Engineer: The target is a bacterial SnoaL-like domain-containing protein.

Target sequence: MLRKPILKLLGISLFLLSACSQETNNPEEQIHNLVSAMETAVKQRSLESVKELVDNEYSDEWNGSRRAALRALMLYFQGHQSIYLLTRISSIKLNDEATAASVVVYVGMAGDPVEKSESLIDLNADLYRFDIKLVLDGNDWLVKSAKWQRARLENFGL

Starting minibinder: SVMEENIKLVAELLKLVKKVDDEELKSKAFYLRSRVIHGESDEEFIEVGKELREAIEEAKEKIAQ

A model of the two together, with the target as the first chain:
Amino acid sequence: MLRKPILKLLGISLFLLSACSQETNNPEEQIHNLVSAMETAVKQRSLESVKELVDNEYSDEWNGSRRAALRALMLYFQGHQSIYLLTRISSIKLNDEATAASVVVYVGMAGDPVEKSESLIDLNADLYRFDIKLVLDGNDWLVKSAKWQRARLENFGL
Amino acid sequence: SVMEENIKLVAELLKLVKKVDDEELKSKAFYLRSRVIHGESDEEFIEVGKELREAIEEAKEKIAQ
Repeated sequence: MLRKPILKLLGISLFLLSACSQETNNPEEQIHNLVSAMETAVKQRSLESVKELVDNEYSDEWNGSRRAALRALMLYFQGHQSIYLLTRISSIKLNDEATAASVVVYVGMAGDPVEKSESLIDLNADLYRFDIKLVLDGNDWLVKSAKWQRARLENFGL
Repeated sequence: SVMEENIKLVAELLKLVKKVDDEELKSKAFYLRSRVIHGESDEEFIEVGKELREAIEEAKEKIAQ
């Protein structure tokens, strides 16, 4: 046990240098990580985790302001004690500077646990298309705006 | 906070009005939801809270019929 701590500290330092260089230069991977983090935050019904992923000037067509959107989400969480969803990124379009992105995400919401897109058929899931705008703030991608509409099973490659 | 309590009351009201065949009460529930979501003052939140509690009692009475 004691003989390994020095080797672990050296290995950790070397690994961090490599990871930092690679991850900083891959905006599409960063955007996938954002969508995954949002999915997790919603599944956990964590308003605080969602707040960390949403830009201070967020707006959407249905709720208007960030404050109204977060209140609508809080109401949704209050009405749903368990949230089962699956997300699929359909497209990512970066601006020239890689400081903003337009992302299409398909979301399936079900009454029971869903682990694969094929399960959406068996669970009679509600399906949505989200058109989201992302902005880069420092090293963090944040959700700037969203629009959504009903979607079909074909949009999930089914 | 008063806003967070109002969110709980809206959730309860929306659940109750699904069980009632009363379109006026359902419309009131959605109106009160909108006031909670978009409200900006403490006075508005207090007034909406009173209206929410009244609507909840009305919904419960209709369910008991």

Analyst: All the structures and binding effects here are computed predictions, not measurements.

Engineer: The first mutant pairs K8R with V10A in the binder's first helix. Lys8 grazes the target's Gln78, and Val10 rests against its Leu75. What happens?

Analyst: Predicted affinity is essentially unchanged, so the starting design remains the current lead. Arg8 still grazes Gln78, while the smaller Ala10 hardly reaches Leu75. Valine's contact seems dispensable, unless the swaps offset each other.

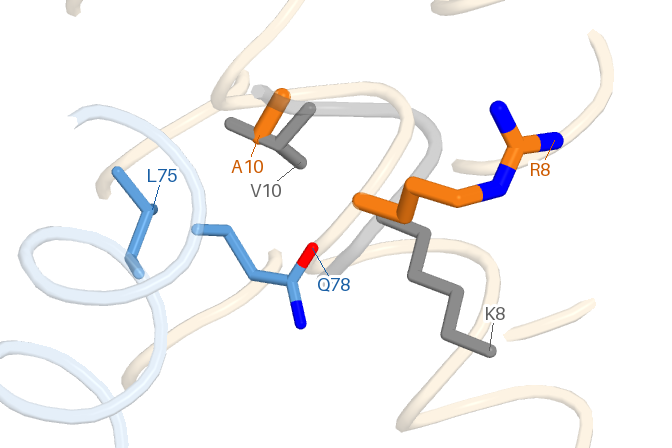
K8R and V10A near target Leu75 and Gln78, with old side chains gray, new ones orange and target residues blue. Only one of the repeated predictions is pictured each time, with dashes for its possible hydrogen bonds; the discussion ignores those that don't recur across predictions.

Engineer: What about H38E with G39W? Binder His38 ends the second helix against target Asn63, and Gly39, in the following loop, makes a backbone hydrogen bond to target Arg71.

Analyst: The pair is predicted to weaken binding. Trp39 keeps the hydrogen bond, but Glu38 leaves Asn63 and only brushes Arg71. The cost could come from that lost packing or from replacing a flexible glycine in a turn.

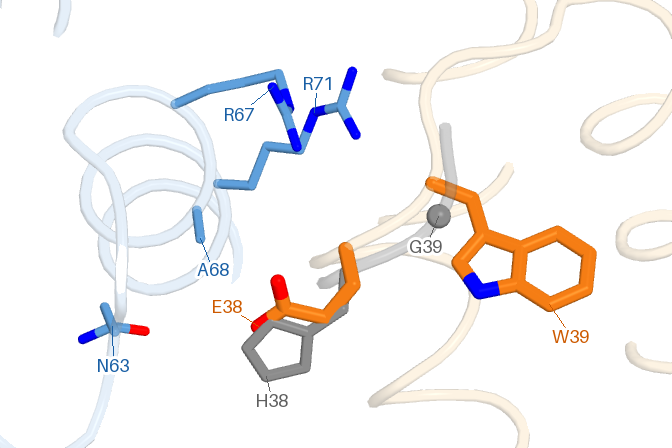
H38E and G39W with target Asn63, Arg67, Ala68 and Arg71.

Engineer: Binder Leu14, in the first helix, just reaches target Leu75. How does L14F fare?

Analyst: It is expected to be a weaker binder. Phe14 finds no steady contact. Binder Ile37 gains packing on Leu75 but loses it on target Arg71, binder Arg33 loses Leu75, and binder Val36 loses its backbone hydrogen bond to Arg71. The ring probably shifts how the helices sit.

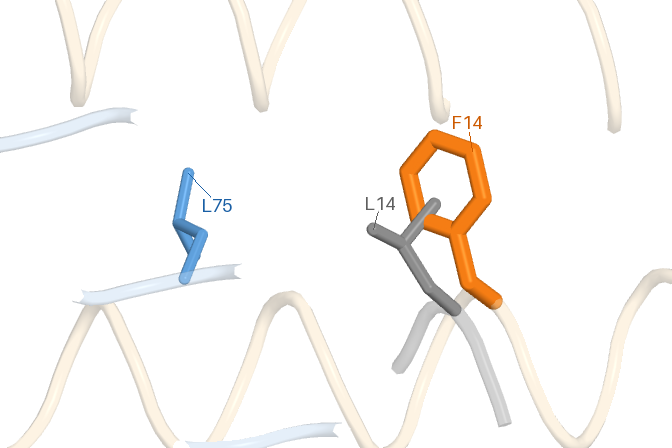
L14F beside target Leu75.

Engineer: And I37L? Ile37, in the binder's second helix, lies against target Ala68, Arg71 and Ala72, and its backbone hydrogen-bonds to Arg71.

Analyst: Predicted binding holds about level, and the current lead stands. Leu37 loses Ala68 but keeps the rest, so a similarly sized hydrophobic side chain appears to serve.

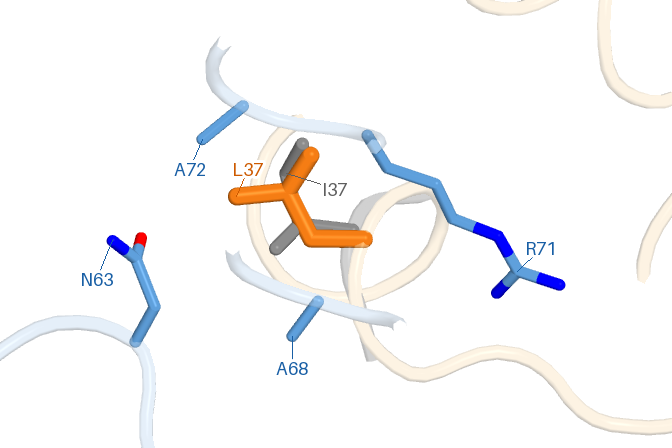
I37L with target Asn63, Ala68, Arg71 and Ala72.

Engineer: Met3, early in the binder's first helix, leans on target Arg71. What does M3E do?

Analyst: It is predicted to improve binding, and this mutant becomes the current lead. Glu3 forms a salt bridge with Arg71. Pairing opposite charges likely outweighs the accompanying loss of binder Val36's backbone hydrogen bond to that arginine.

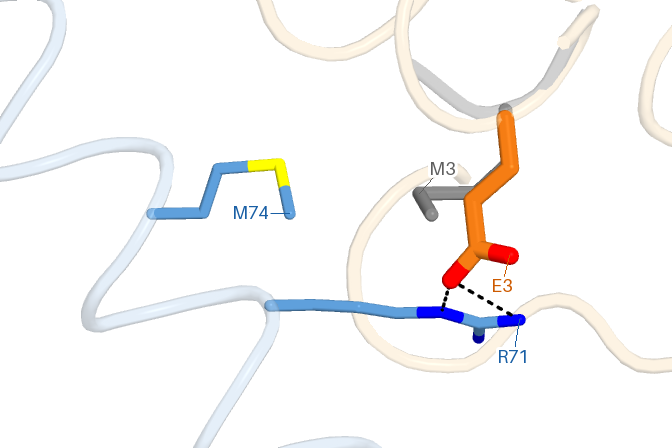
M3E with target Arg71 and Met74.

Engineer: One helical turn along, binder Ile7 nestles against target Arg71, Met74 and Leu75. What comes of I7E?

Analyst: Predicted affinity is far lower, and no reliable bound arrangement emerges. Although Arg71 is close, this spot seems to need isoleucine's nonpolar packing, and a charge against methionine and leucine would be costly to bury.

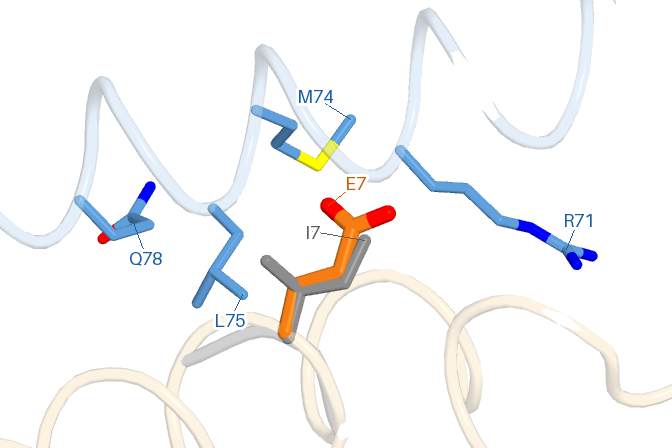
I7E overlaid on the earlier design's pose, with target Arg71, Met74, Leu75 and Gln78.

Engineer: What if that same isoleucine is swapped through I7M?

Analyst: That is expected to be a much weaker binder too, with its placement uncertain. Methionine is hydrophobic but long and flexible, which suggests that isoleucine's compact, branched shape matters as well.

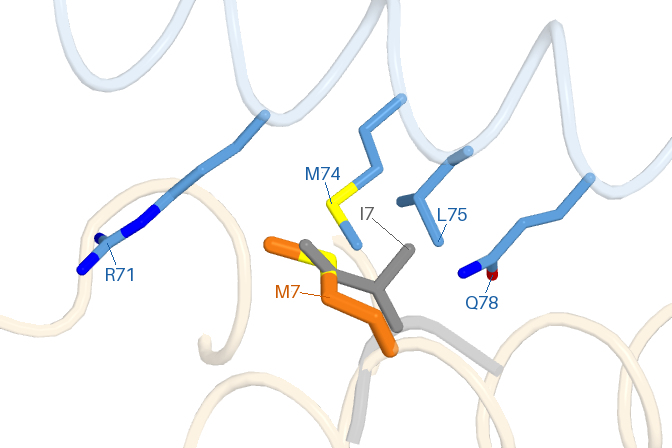
I7M with target Arg71, Met74, Leu75 and Gln78.

Engineer: How about I7Y with E40Q? Binder Ile7 has those same three partners, and Glu40, in the binder's loop, skims target Arg67.

Analyst: Together they are predicted to impair binding severely, leaving no dependable model of the complex. Tyrosine may be too bulky, in keeping with the other swaps at position 7, but removing the charge near Arg67 could contribute.

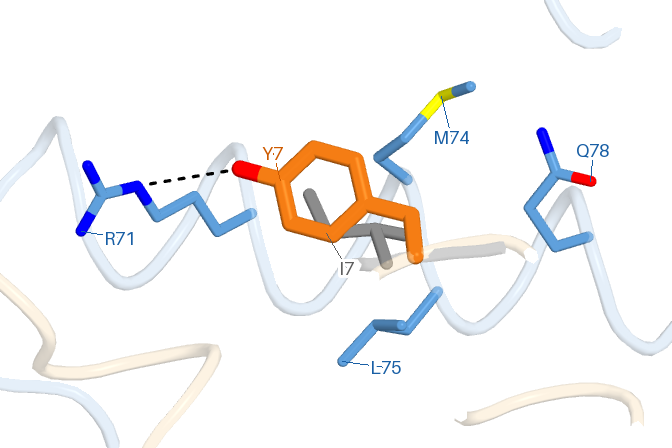
I7Y with target Arg71, Met74, Leu75 and Gln78.

Engineer: Next is L9E with V10L, in the binder's first helix. Leu9 has no steady target contact, and Val10 touches target Leu75.

Analyst: This mutant is predicted to strengthen binding, so the current lead now carries both swaps alongside M3E. Leu10 sits against Leu75, and binder Leu14 now packs there too, while Glu9 stays clear of the target. A fuller hydrophobic cluster is a plausible reason, though Glu9 may help by making the surface more polar. Neither can take the credit alone.

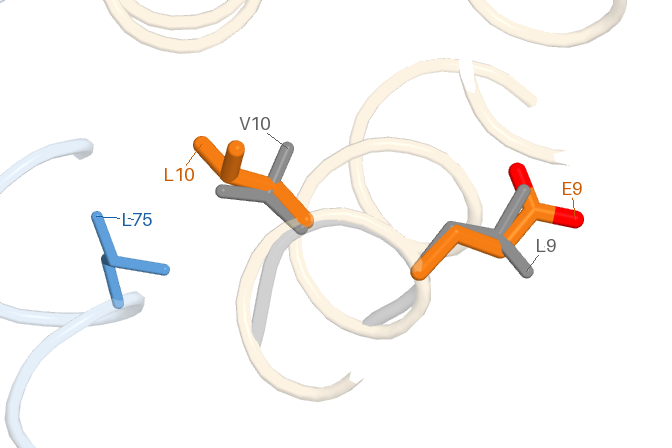
L9E and V10L near target Leu75.

Engineer: In the current lead, binder Lys8 lies along target Gln78. What about K8D?

Analyst: Predicted affinity drops sharply, even though Asp8 hydrogen-bonds to Gln78. Since arginine seemed acceptable earlier, a long, positive side chain may suit this position. Aspartate offers less packing, favors helices less, and adds negative charge among the binder's nearby glutamates.

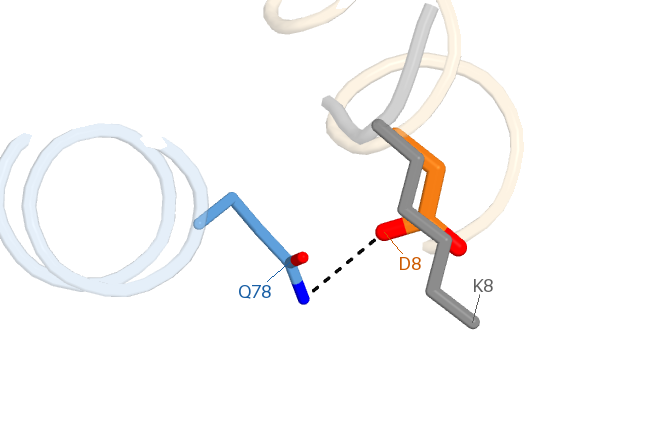
K8D beside target Gln78.

Engineer: Take E3D with I37T. Binder Glu3 packs and forms a salt bridge with target Arg71, while binder Ile37 covers Ala68, Arg71 and Ala72 and holds its backbone hydrogen bond.

Analyst: The mutant is expected to be a far weaker binder, and it cannot be placed on the target with confidence. Aspartate has less reach than glutamate, and threonine is smaller and more polar than isoleucine. Either could loosen the hold on Arg71.

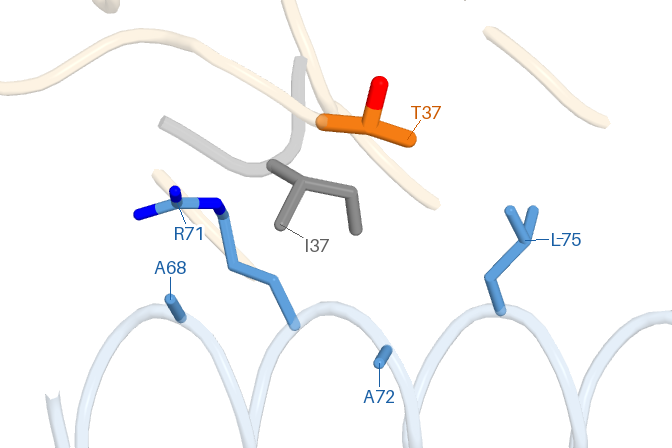
I37T with target Ala68, Arg71, Ala72 and Leu75.

Engineer: Glu57, in the binder's third helix, makes no lasting contact with the target. What does E57A do?

Analyst: Predicted binding barely moves, and the swap is not kept. Ala57 is also off the interface, and alanine generally sits comfortably in a helix.

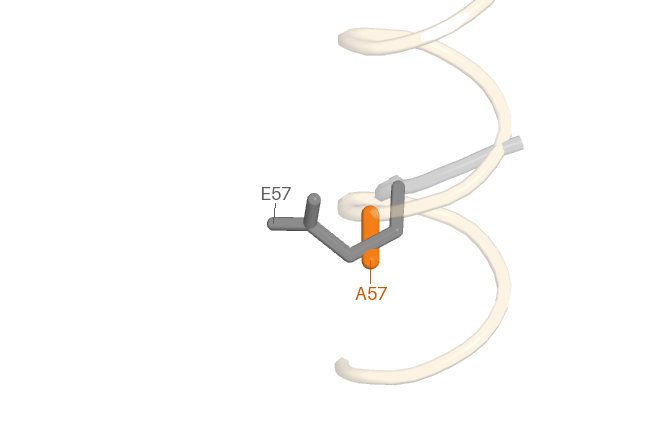
E57A, with no target residue close enough to draw.

Engineer: And V36Q with G39K? Val36, in the binder's second helix, now only brushes target Arg71, while Gly39 hydrogen-bonds to it through the backbone.

Analyst: They are predicted to weaken binding greatly, and no trustworthy pose results. Lysine may repel Arg71 or strain the turn, and glutamine may disturb the helix's packing. Both mutants that replace Gly39 have lower predicted affinity, but each includes another swap.

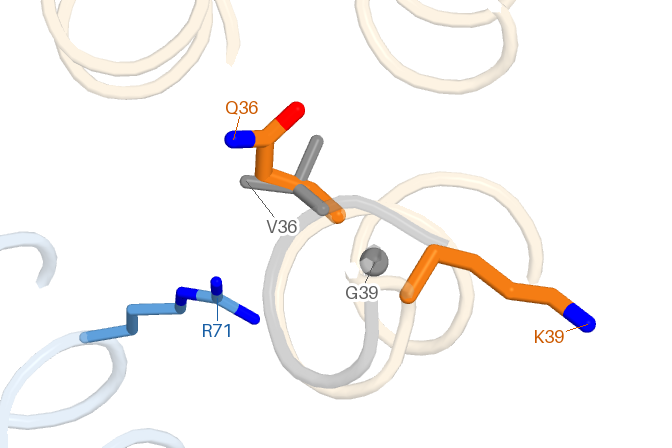
V36Q and G39K near target Arg71.

Engineer: What about I7L with F45L? Binder Ile7 meets target Arg71, Met74 and Leu75, and Phe45, in the binder's third helix, rests on Arg71.

Analyst: Predicted affinity is much lower. Leu7 keeps Arg71 and Met74 but misses Leu75, and Leu45 has no steady target contact. The damage could come from altered branching at position 7, from losing an aromatic ring against arginine, or from both.

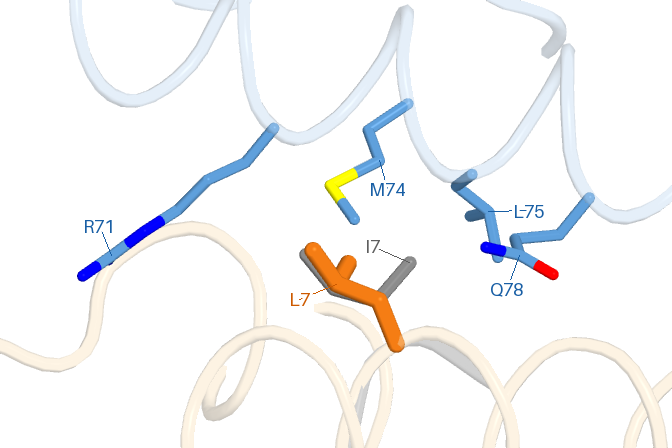
I7L with target Arg71, Met74, Leu75 and Gln78.

Engineer: Now L10F with E40R. Binder Leu10 presses on target Leu75, and binder Glu40 is at the fringe of target Arg67.

Analyst: This pair is predicted to impair binding heavily, with no convincing bound structure. Phenylalanine may overfill a space that accepts alanine, valine and leucine, while Arg40 could repel Arg67. Their effects cannot be separated.

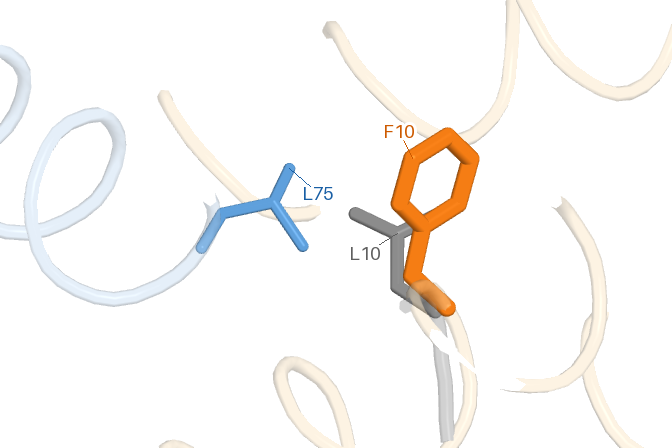
L10F beside target Leu75.

Engineer: Phe30, in the binder's second helix, has no stable target contact. How does F30A fare?

Analyst: Predicted affinity stays much the same, as does the current lead. Ala30 makes no steady contact either, so the ring appears unnecessary for the interface.

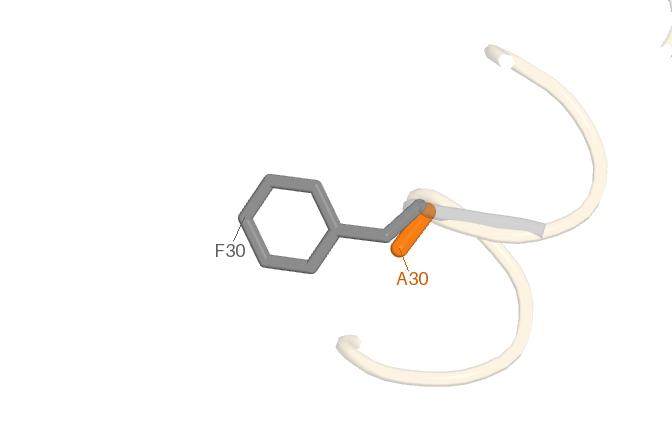
F30A, with no target residue near enough to show.

Engineer: And K18G? Lys18, in the binder's first helix, also lacks a steady partner on the target.

Analyst: It is expected to bind about as well, and is not carried forward. Gly18 remains away from the target. Glycine can destabilize helices, but no clear cost shows in predicted binding.

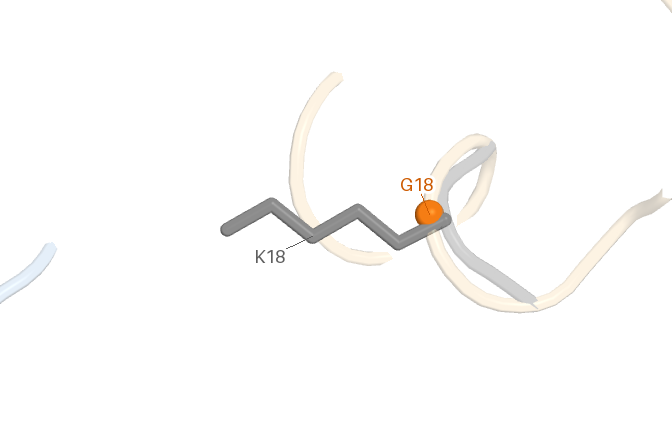
K18G, with no target residue within drawing range.

Engineer: Which design is best overall?

Analyst: The one with M3E, L9E and V10L, which is expected to be a far stronger binder than the start and has a confidently predicted interface.

Final sequence: SVEEENIKELAELLKLVKKVDDEELKSKAFYLRSRVIHGESDEEFIEVGKELREAIEEAKEKIAQ

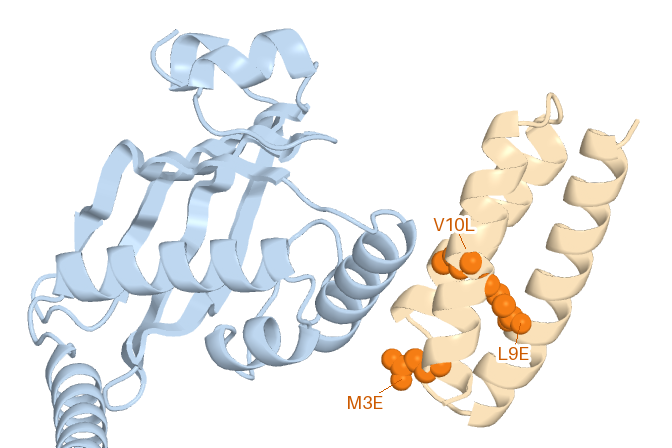
The final complex, with the target pale blue, the binder pale orange and side chains that differ from the start as orange spheres.

Engineer: So what does this target want from a binder?

Analyst: The predictions favor surrounding target Arg71 with a glutamate at binder position 3, isoleucine or leucine at 37, the Phe45 ring, and backbone hydrogen bonds from 37 and Gly39. Next to that, target Met74 and Leu75 call for closely fitted nonpolar side chains. Ile7 looks especially hard to replace, and Leu10 and Leu14 gather around Leu75. At the edges, binder Glu4 packs on Met74, Arg33 on Leu75, and Lys8 and Ala11 on Gln78.

The predictions disfavor glutamate or methionine at 7, aspartate at 8 and phenylalanine at 14. Paired swaps also suggest, less firmly, avoiding rings at 7 and 10, shorter side chains at 3, 37 and 45, and positive charge in the loop facing the target's arginines. Binder positions 18, 30 and 57 lie off the interface and appear tolerant of change.